# Fitting a nanobody to a charged β-sheet on pantothenate kinase

An exposed β-sheet poses a mixed chemical problem: a binder must meet backbone hydrogen-bonding groups, cover scattered nonpolar side chains and accommodate the charges between them. The target here was a bacterial pantothenate kinase, possibly a single domain of it, and the site was rich in acidic residues. The binder was a nanobody. All structures and binding outcomes described here came from computation rather than measurement.

Target sequence: MQVYNSETLANKNVLLSKDRRPPDKLEVLEDRIVVYSRDEILEIPINSMRAKALLDRLSYGGELTQEIYI

Starting nanobody: QVQLQESGGGLVQAGGSLRLSCAASGQTFSIKYVGWFRQAPGKEREFVALINWDDGITYYADSVQGRFTISRDNAETTVYLQMNSLKPEDTAVYYCAAYGRGYRILIYKPDYWGQGTQVTVSS

Co-folded model of the target and the binder:
Amino acid sequence: MQVYNSETLANKNVLLSKDRRPPDKLEVLEDRIVVYSRDEILEIPINSMRAKALLDRLSYGGELTQEIYI
Amino acid sequence: QVQLQESGGGLVQAGGSLRLSCAASGQTFSIKYVGWFRQAPGKEREFVALINWDDGITYYADSVQGRFTISRDNAETTVYLQMNSLKPEDTAVYYCAAYGRGYRILIYKPDYWGQGTQVTVSS
């Protein structure tokens, strides 16, 4: 299980589609990704295309200029 | 149906501590998240803290981060809010709230509410 705070998500250009801001927290569980923001919590199945894209971004250590949206 | 009952409210001096409890009963297997809200006189009800029922991971409003701790009892369906370093601005009615299943949980639209417990912090 890994937990990512807002600063880390911002540095990785992981943003919410609704307001173009990083989530407050993101949590990677065995079966899903949980995304926390001020007015909602999103649960993304771990085997979905969106989860795969997020996992690839979160594990990437190189240059992170392109934004990824949740 | 899920029933939520808060307890532990009261009067406390600034700088003091208080622990609130929320006992859940009924179809508690359907609960995904439990949280706490508060409402001061003349203000909108505001989010305080949330705990994931399955894994215990917590989420806090900025105003209480570091002072309040939400937790749950593994053996019972009870959630706690430990409030430390209390300030007069923490004075409010505190509400327990619970959320059911879904991929998108709207924080300000829980499925169940408790009746509230008064917390008063004197200066």

Residues are numbered sequentially along each chain, not by an antibody convention. Every replacement was made in the binder, and each variant was built on and compared with the best design so far, called the current lead.

## The loops around the target's E40–E43 strand

The first replacement, R104G, removed a CDR3 arginine that formed a salt bridge with target E40 and rested against L42. The predicted consequence was a large impairment of binding. No reliable bound arrangement emerged, which suggested that the arginine's charge, its long nonpolar stem or both helped to position the loop.

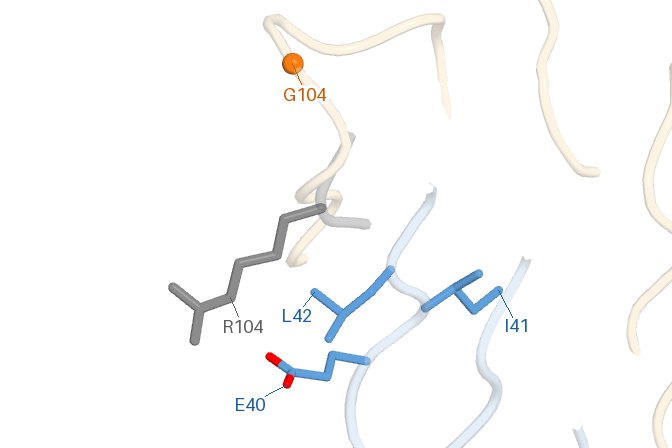
R104G overlaid on the lead's pose near target E40, I41 and L42, with the old side chain gray, the new one orange and target residues blue. The close-ups each come from a single predicted structure, whose polar contacts are dashed; the text counts only contacts that most of the models share.

In Y33L + L106G, the CDR1 tyrosine had covered target I41 and hydrogen-bonded to E43, while the CDR3 leucine had only grazed D39 and E40. This variant was expected to attach far less firmly, and its placement was uncertain. Leucine lacks tyrosine's hydroxyl and glycine can loosen a loop, so either replacement could have been responsible.

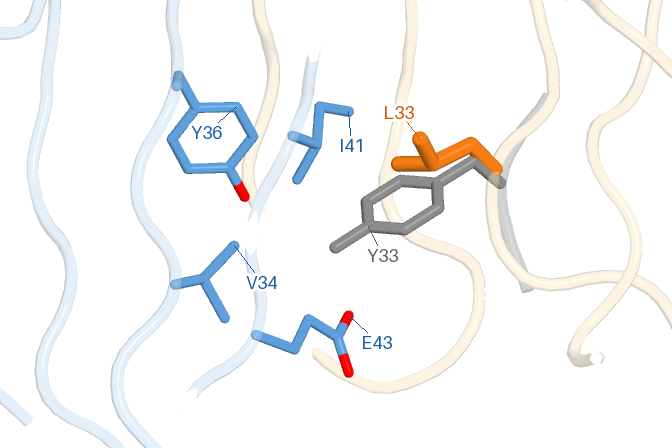
Y33L overlaid on the lead's pose near target V34, Y36, I41 and E43.

## CDR2 and CDR3 across the sheet

Binder Y59, in CDR2, lay against target D24, Y36 and S37, hydrogen-bonding to D24 and the S37 backbone. In the Y59G variant, predicted recognition was essentially intact, and the lead was retained. Glycine made no lasting contact, but binder N52 gained hydrogen bonds to target E27 and Y36, which may have compensated.

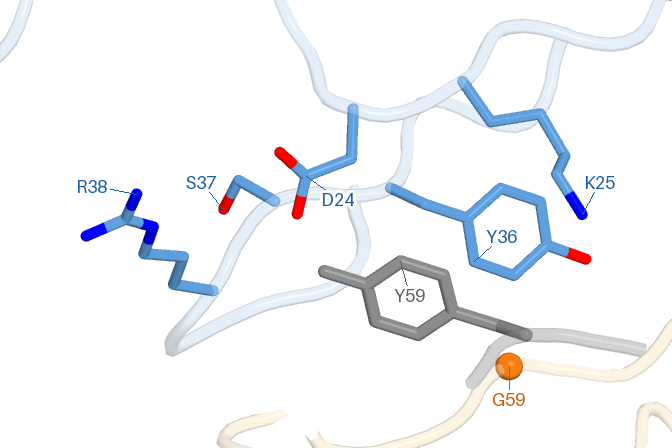
Y59G near target D24, Y36 and S37.

Binder I107 paired its backbone with that of target D39 and nestled against D39, E40 and I41. Placed in the current lead, I107Y shifted predicted binding very unfavorably. The complex could not be modelled convincingly; the aromatic ring was probably too bulky for this spot.

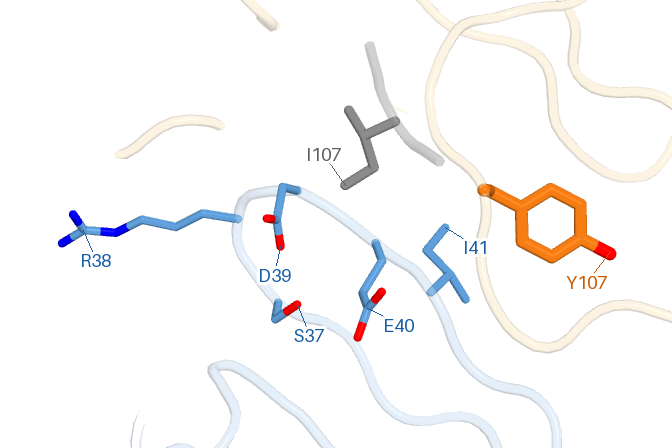
I107Y overlaid on the lead's pose near target D39, E40 and I41.

D55Q + I57R altered CDR2, where the aspartate had brushed target L29 and the isoleucine had contacted M1 and E27. By prediction this was an improvement, and it became the current lead. Binder Q55 hydrogen-bonded to target R32. Binder R57 kept the M1 contact and formed a salt bridge with E27, despite the target's positive K25 nearby. Removing an acid and adding a base plausibly suited the acidic surface, although the separate contributions were unresolved.

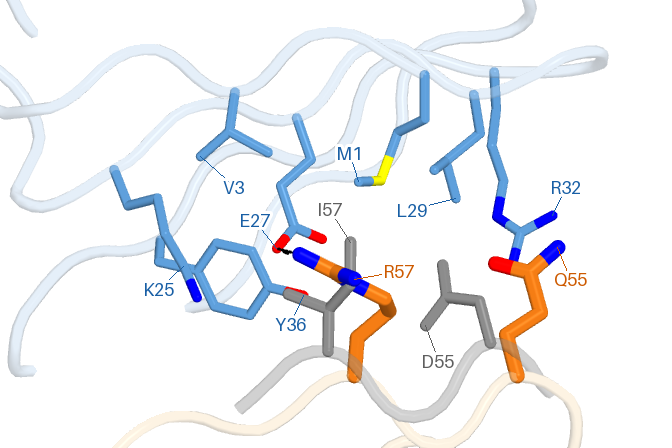
D55Q + I57R near target M1, K25, E27, L29 and R32.

Binder G102 had only a glancing contact with target E43. The predicted effect of G102K was weaker binding. The lysine found no stable partner, so positive charge alone was apparently insufficient, and the loop may have needed glycine's flexibility.

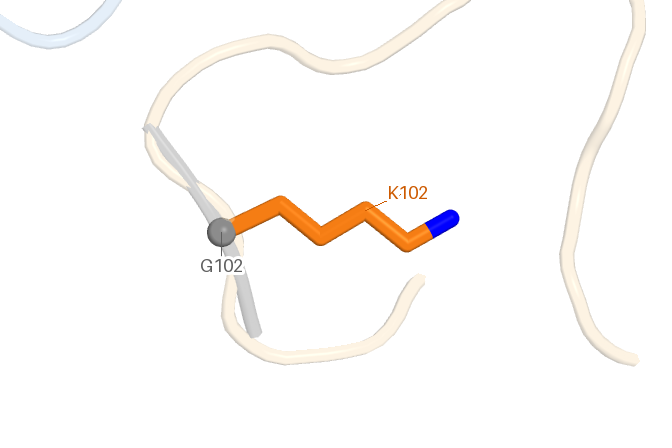
G102K, with no target residue close enough to be drawn.

Y103L + I105L changed CDR3 residues whose backbones paired with target E43 and I41, respectively; the tyrosine also lay against P45. Modelled binding was impaired. The pairing survived and the leucines packed against the target, as did binder R104 against E40, but binder Y59 lost its hydrogen bond to target S37. A shift in seating was possible, though the local contacts did not explain the decline.

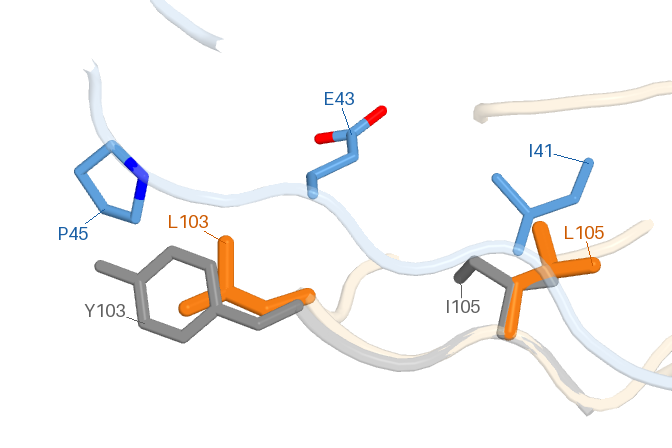
Y103L + I105L near target I41, E43 and P45.

## CDR1 and the margins of the interface

In N52R + Y108E, both original residues were peripheral, the asparagine skimming target R32 and E43 and the tyrosine R38. The variant was predicted to attach less firmly. Binder R52 formed a salt bridge with target E27 and a hydrogen bond with Y36, but approached the like-charged R32; binder E108 found no partner. Elsewhere in the binder, D54 paired with target R32, while Q55 and T58 lost hydrogen bonds and Y59 lost packing against target D24. The new salt bridges seemed not to repay this disturbance of CDR2.

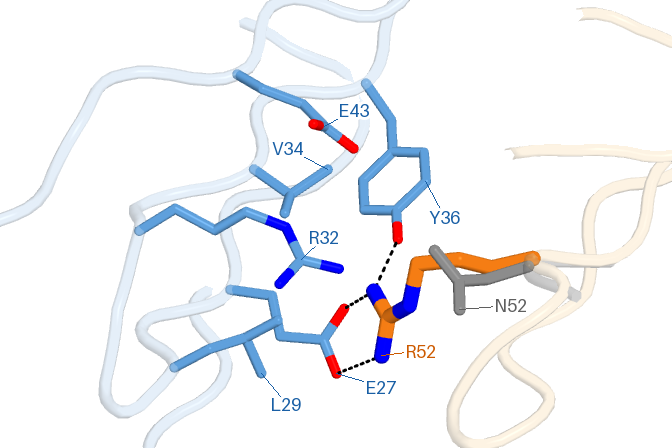
N52R near target E27, R32 and Y36.

Y33N + Y108R replaced the tyrosine over target I41 and E43 together with the one that brushed R38. Computed recognition was far poorer, with no dependable binding geometry. Asparagine could supply neither the reach nor the ring of Y33, but the new arginine might also have been repelled by target R38.

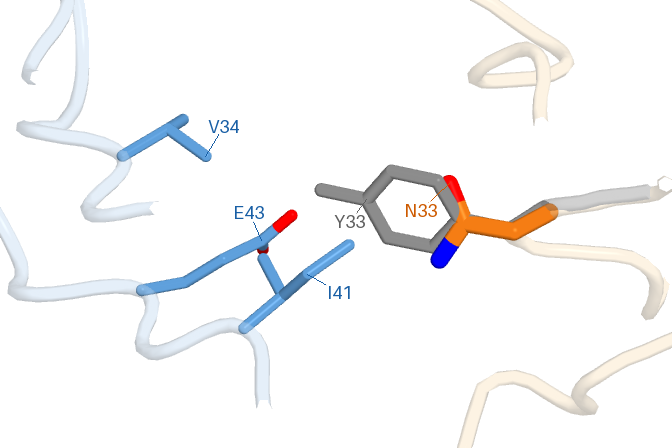
Y33N overlaid on the lead's pose near target V34, I41 and E43.

## CDR3 beside target D39 and E40

Binder L106 sat at the fringe of target D39 and E40. Introduced into the current lead, L106D shifted predicted binding unfavorably. The aspartate only grazed D39, and binder Q55 lost its hydrogen bond to target R32. Repulsion between neighboring carboxylates was a reasonable explanation.

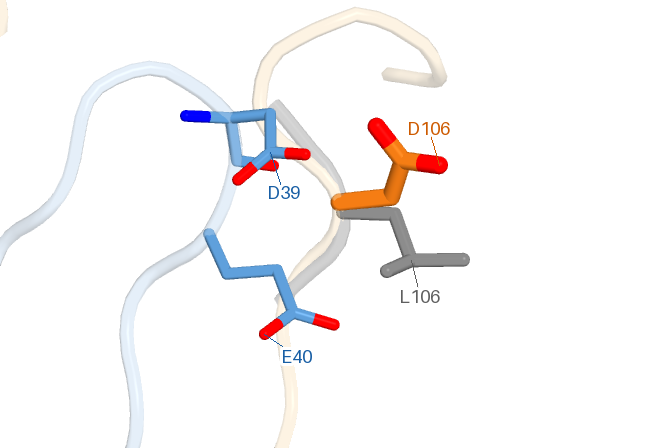
L106D near target D39 and E40.

R104T put a short polar side chain in place of the arginine that engaged target E40 and L42. In the model this was a large step backward, leaving no credible complex. Threonine, like glycine, lacked both length and charge, strengthening the inference that one or both mattered.

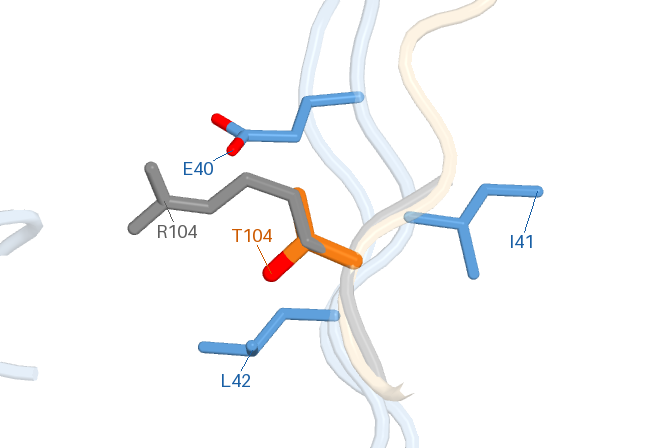
R104T overlaid on the lead's pose near target E40, I41 and L42.

L106Y replaced the leucine bordering target D39 and E40 with an aromatic residue. Its predicted effect was stronger binding, and the variant became the current lead. The tyrosine touched those acids only lightly, and the bond from binder Q55 to target R32 disappeared, so the contacts left the gain unexplained.

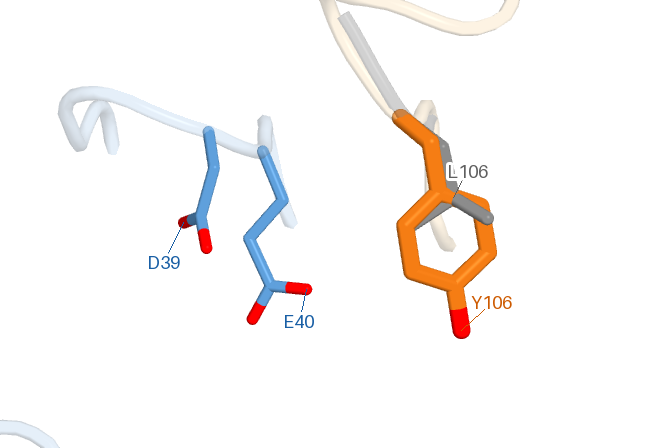
L106Y near target D39 and E40.

## CDR2 against target I41 and Y36

L50A shortened a CDR2 leucine that rested on target I41. A severe impairment of binding was predicted, and no trustworthy pose was found. A lone methyl group probably left too much empty space in this nonpolar patch.

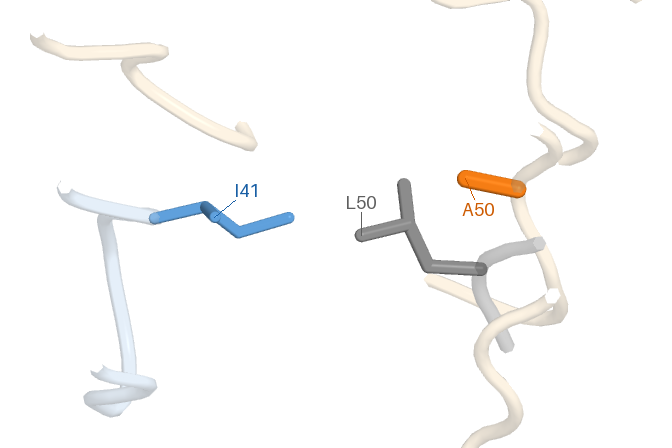
L50A overlaid on the lead's pose near target I41.

L50V trimmed the same leucine over target I41 by a single carbon. Carrying it, the binder was expected to attach more firmly, and this became the current lead. Valine made only slight contact with I41. It may have retained the bulk that alanine lacked while giving neighboring side chains room to settle.

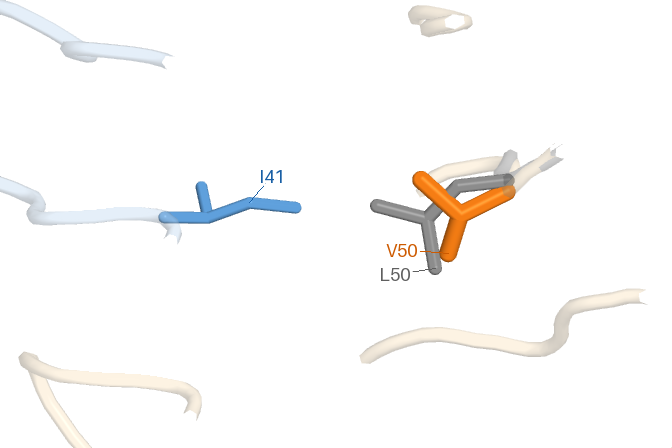
L50V near target I41.

Y59V removed the ring and hydroxyl that met target D24, Y36 and S37. Predicted recognition was much poorer. Valine contacted only Y36, yet lost contacts could not be the whole reason, since glycine had been tolerated in an earlier lead. Perhaps valine hindered a compensating adjustment, or the intervening replacements had made the tyrosine more important.

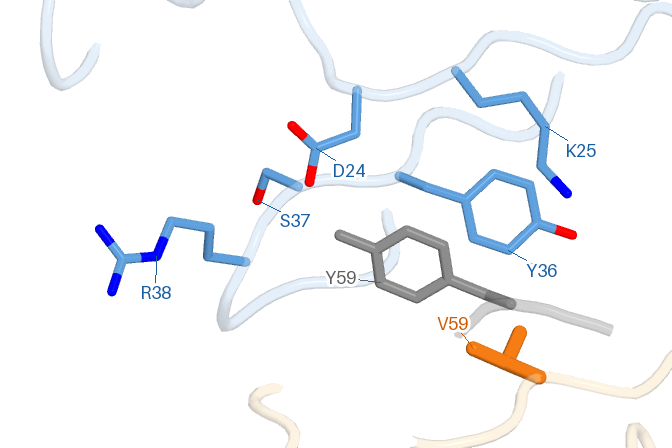
Y59V near target D24, Y36 and S37.

## Backbone pairing along CDR3

In G100L + Y103G, the original glycine had no persistent target contact, whereas the tyrosine paired its backbone with target E43 and leaned on E43 and P45. Together the replacements shifted modelled binding favorably, giving a new lead. Binder L100 stayed clear of the target, while G103 kept the pairing and added a hydrogen bond from its backbone to E43. Binder I105 gained packing on target I41 and E43, and R57 on M1, although binder K32 and R57 lost salt bridges to E43. CDR3 may have seated more closely, but neither replacement could be credited alone.

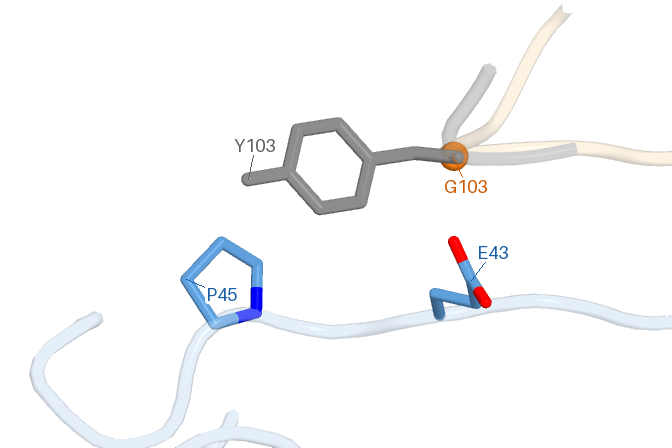
Y103G near target E43 and P45.

I107L exchanged the isoleucine against target D39, E40 and I41 for its isomer. The prediction showed no appreciable change, and the lead was retained. Leucine preserved both the packing and the backbone bond to D39, consistent with a space suited to aliphatic side chains of this size.

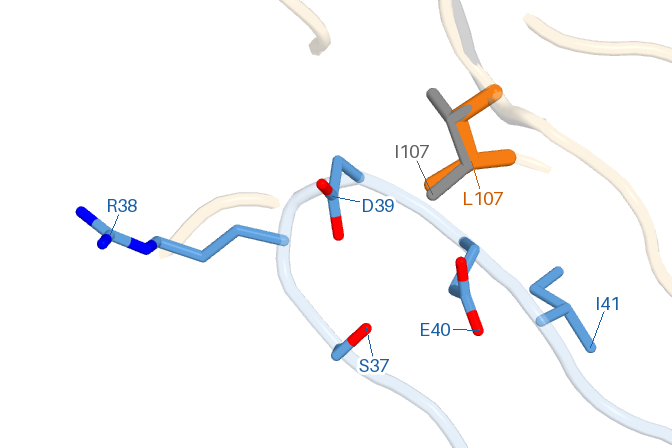
I107L near target D39, E40 and I41.

## What the target wants from a binder

The best design overall carried L50V + D55Q + I57R + G100L + Y103G + L106Y. Its interface was modelled with confidence, and its predicted binding was far better than that of the starting nanobody.

Final nanobody: QVQLQESGGGLVQAGGSLRLSCAASGQTFSIKYVGWFRQAPGKEREFVAVINWDQGRTYYADSVQGRFTISRDNAETTVYLQMNSLKPEDTAVYYCAAYLRGGRIYIYKPDYWGQGTQVTVSS

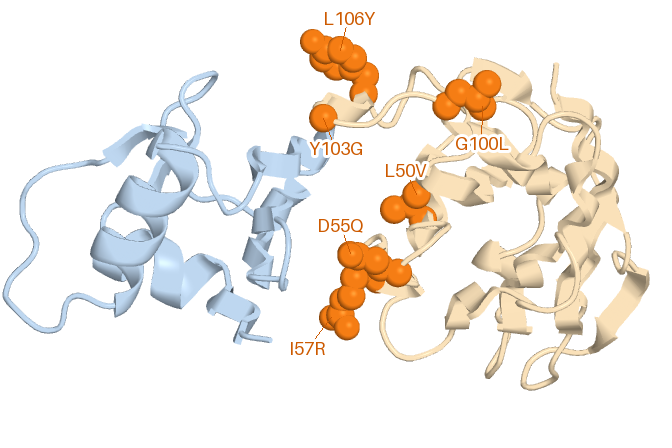
The final complex, with the target pale blue, the binder pale orange and side chains that differ from the start shown as orange spheres.

The predictions favored a CDR3 whose backbone at 103, 105 and 107 paired with target E43, I41 and D39. Along it, they favored arginine at 104 to reach target E40, isoleucine or leucine at 107, and tyrosine at 106, which lay against E40 in the final model. Glycine served at 103 when accompanied by L100. Around target I41, the preferred binder residues were Y33, tested only in paired replacements, and a medium-sized aliphatic residue at 50, best of all valine.

Across the sheet, the favored design paired binder R57 with target E27, the T58 backbone with K25, Y59 with D24, Y36 and S37, and framework D62 with R38. The predictions argued against shortening R104, and against alanine at 50, valine at 59, lysine at 102, aspartate at 106 and tyrosine at 107. Added charge appeared useful only where it reached a partner without unsettling the surrounding contacts.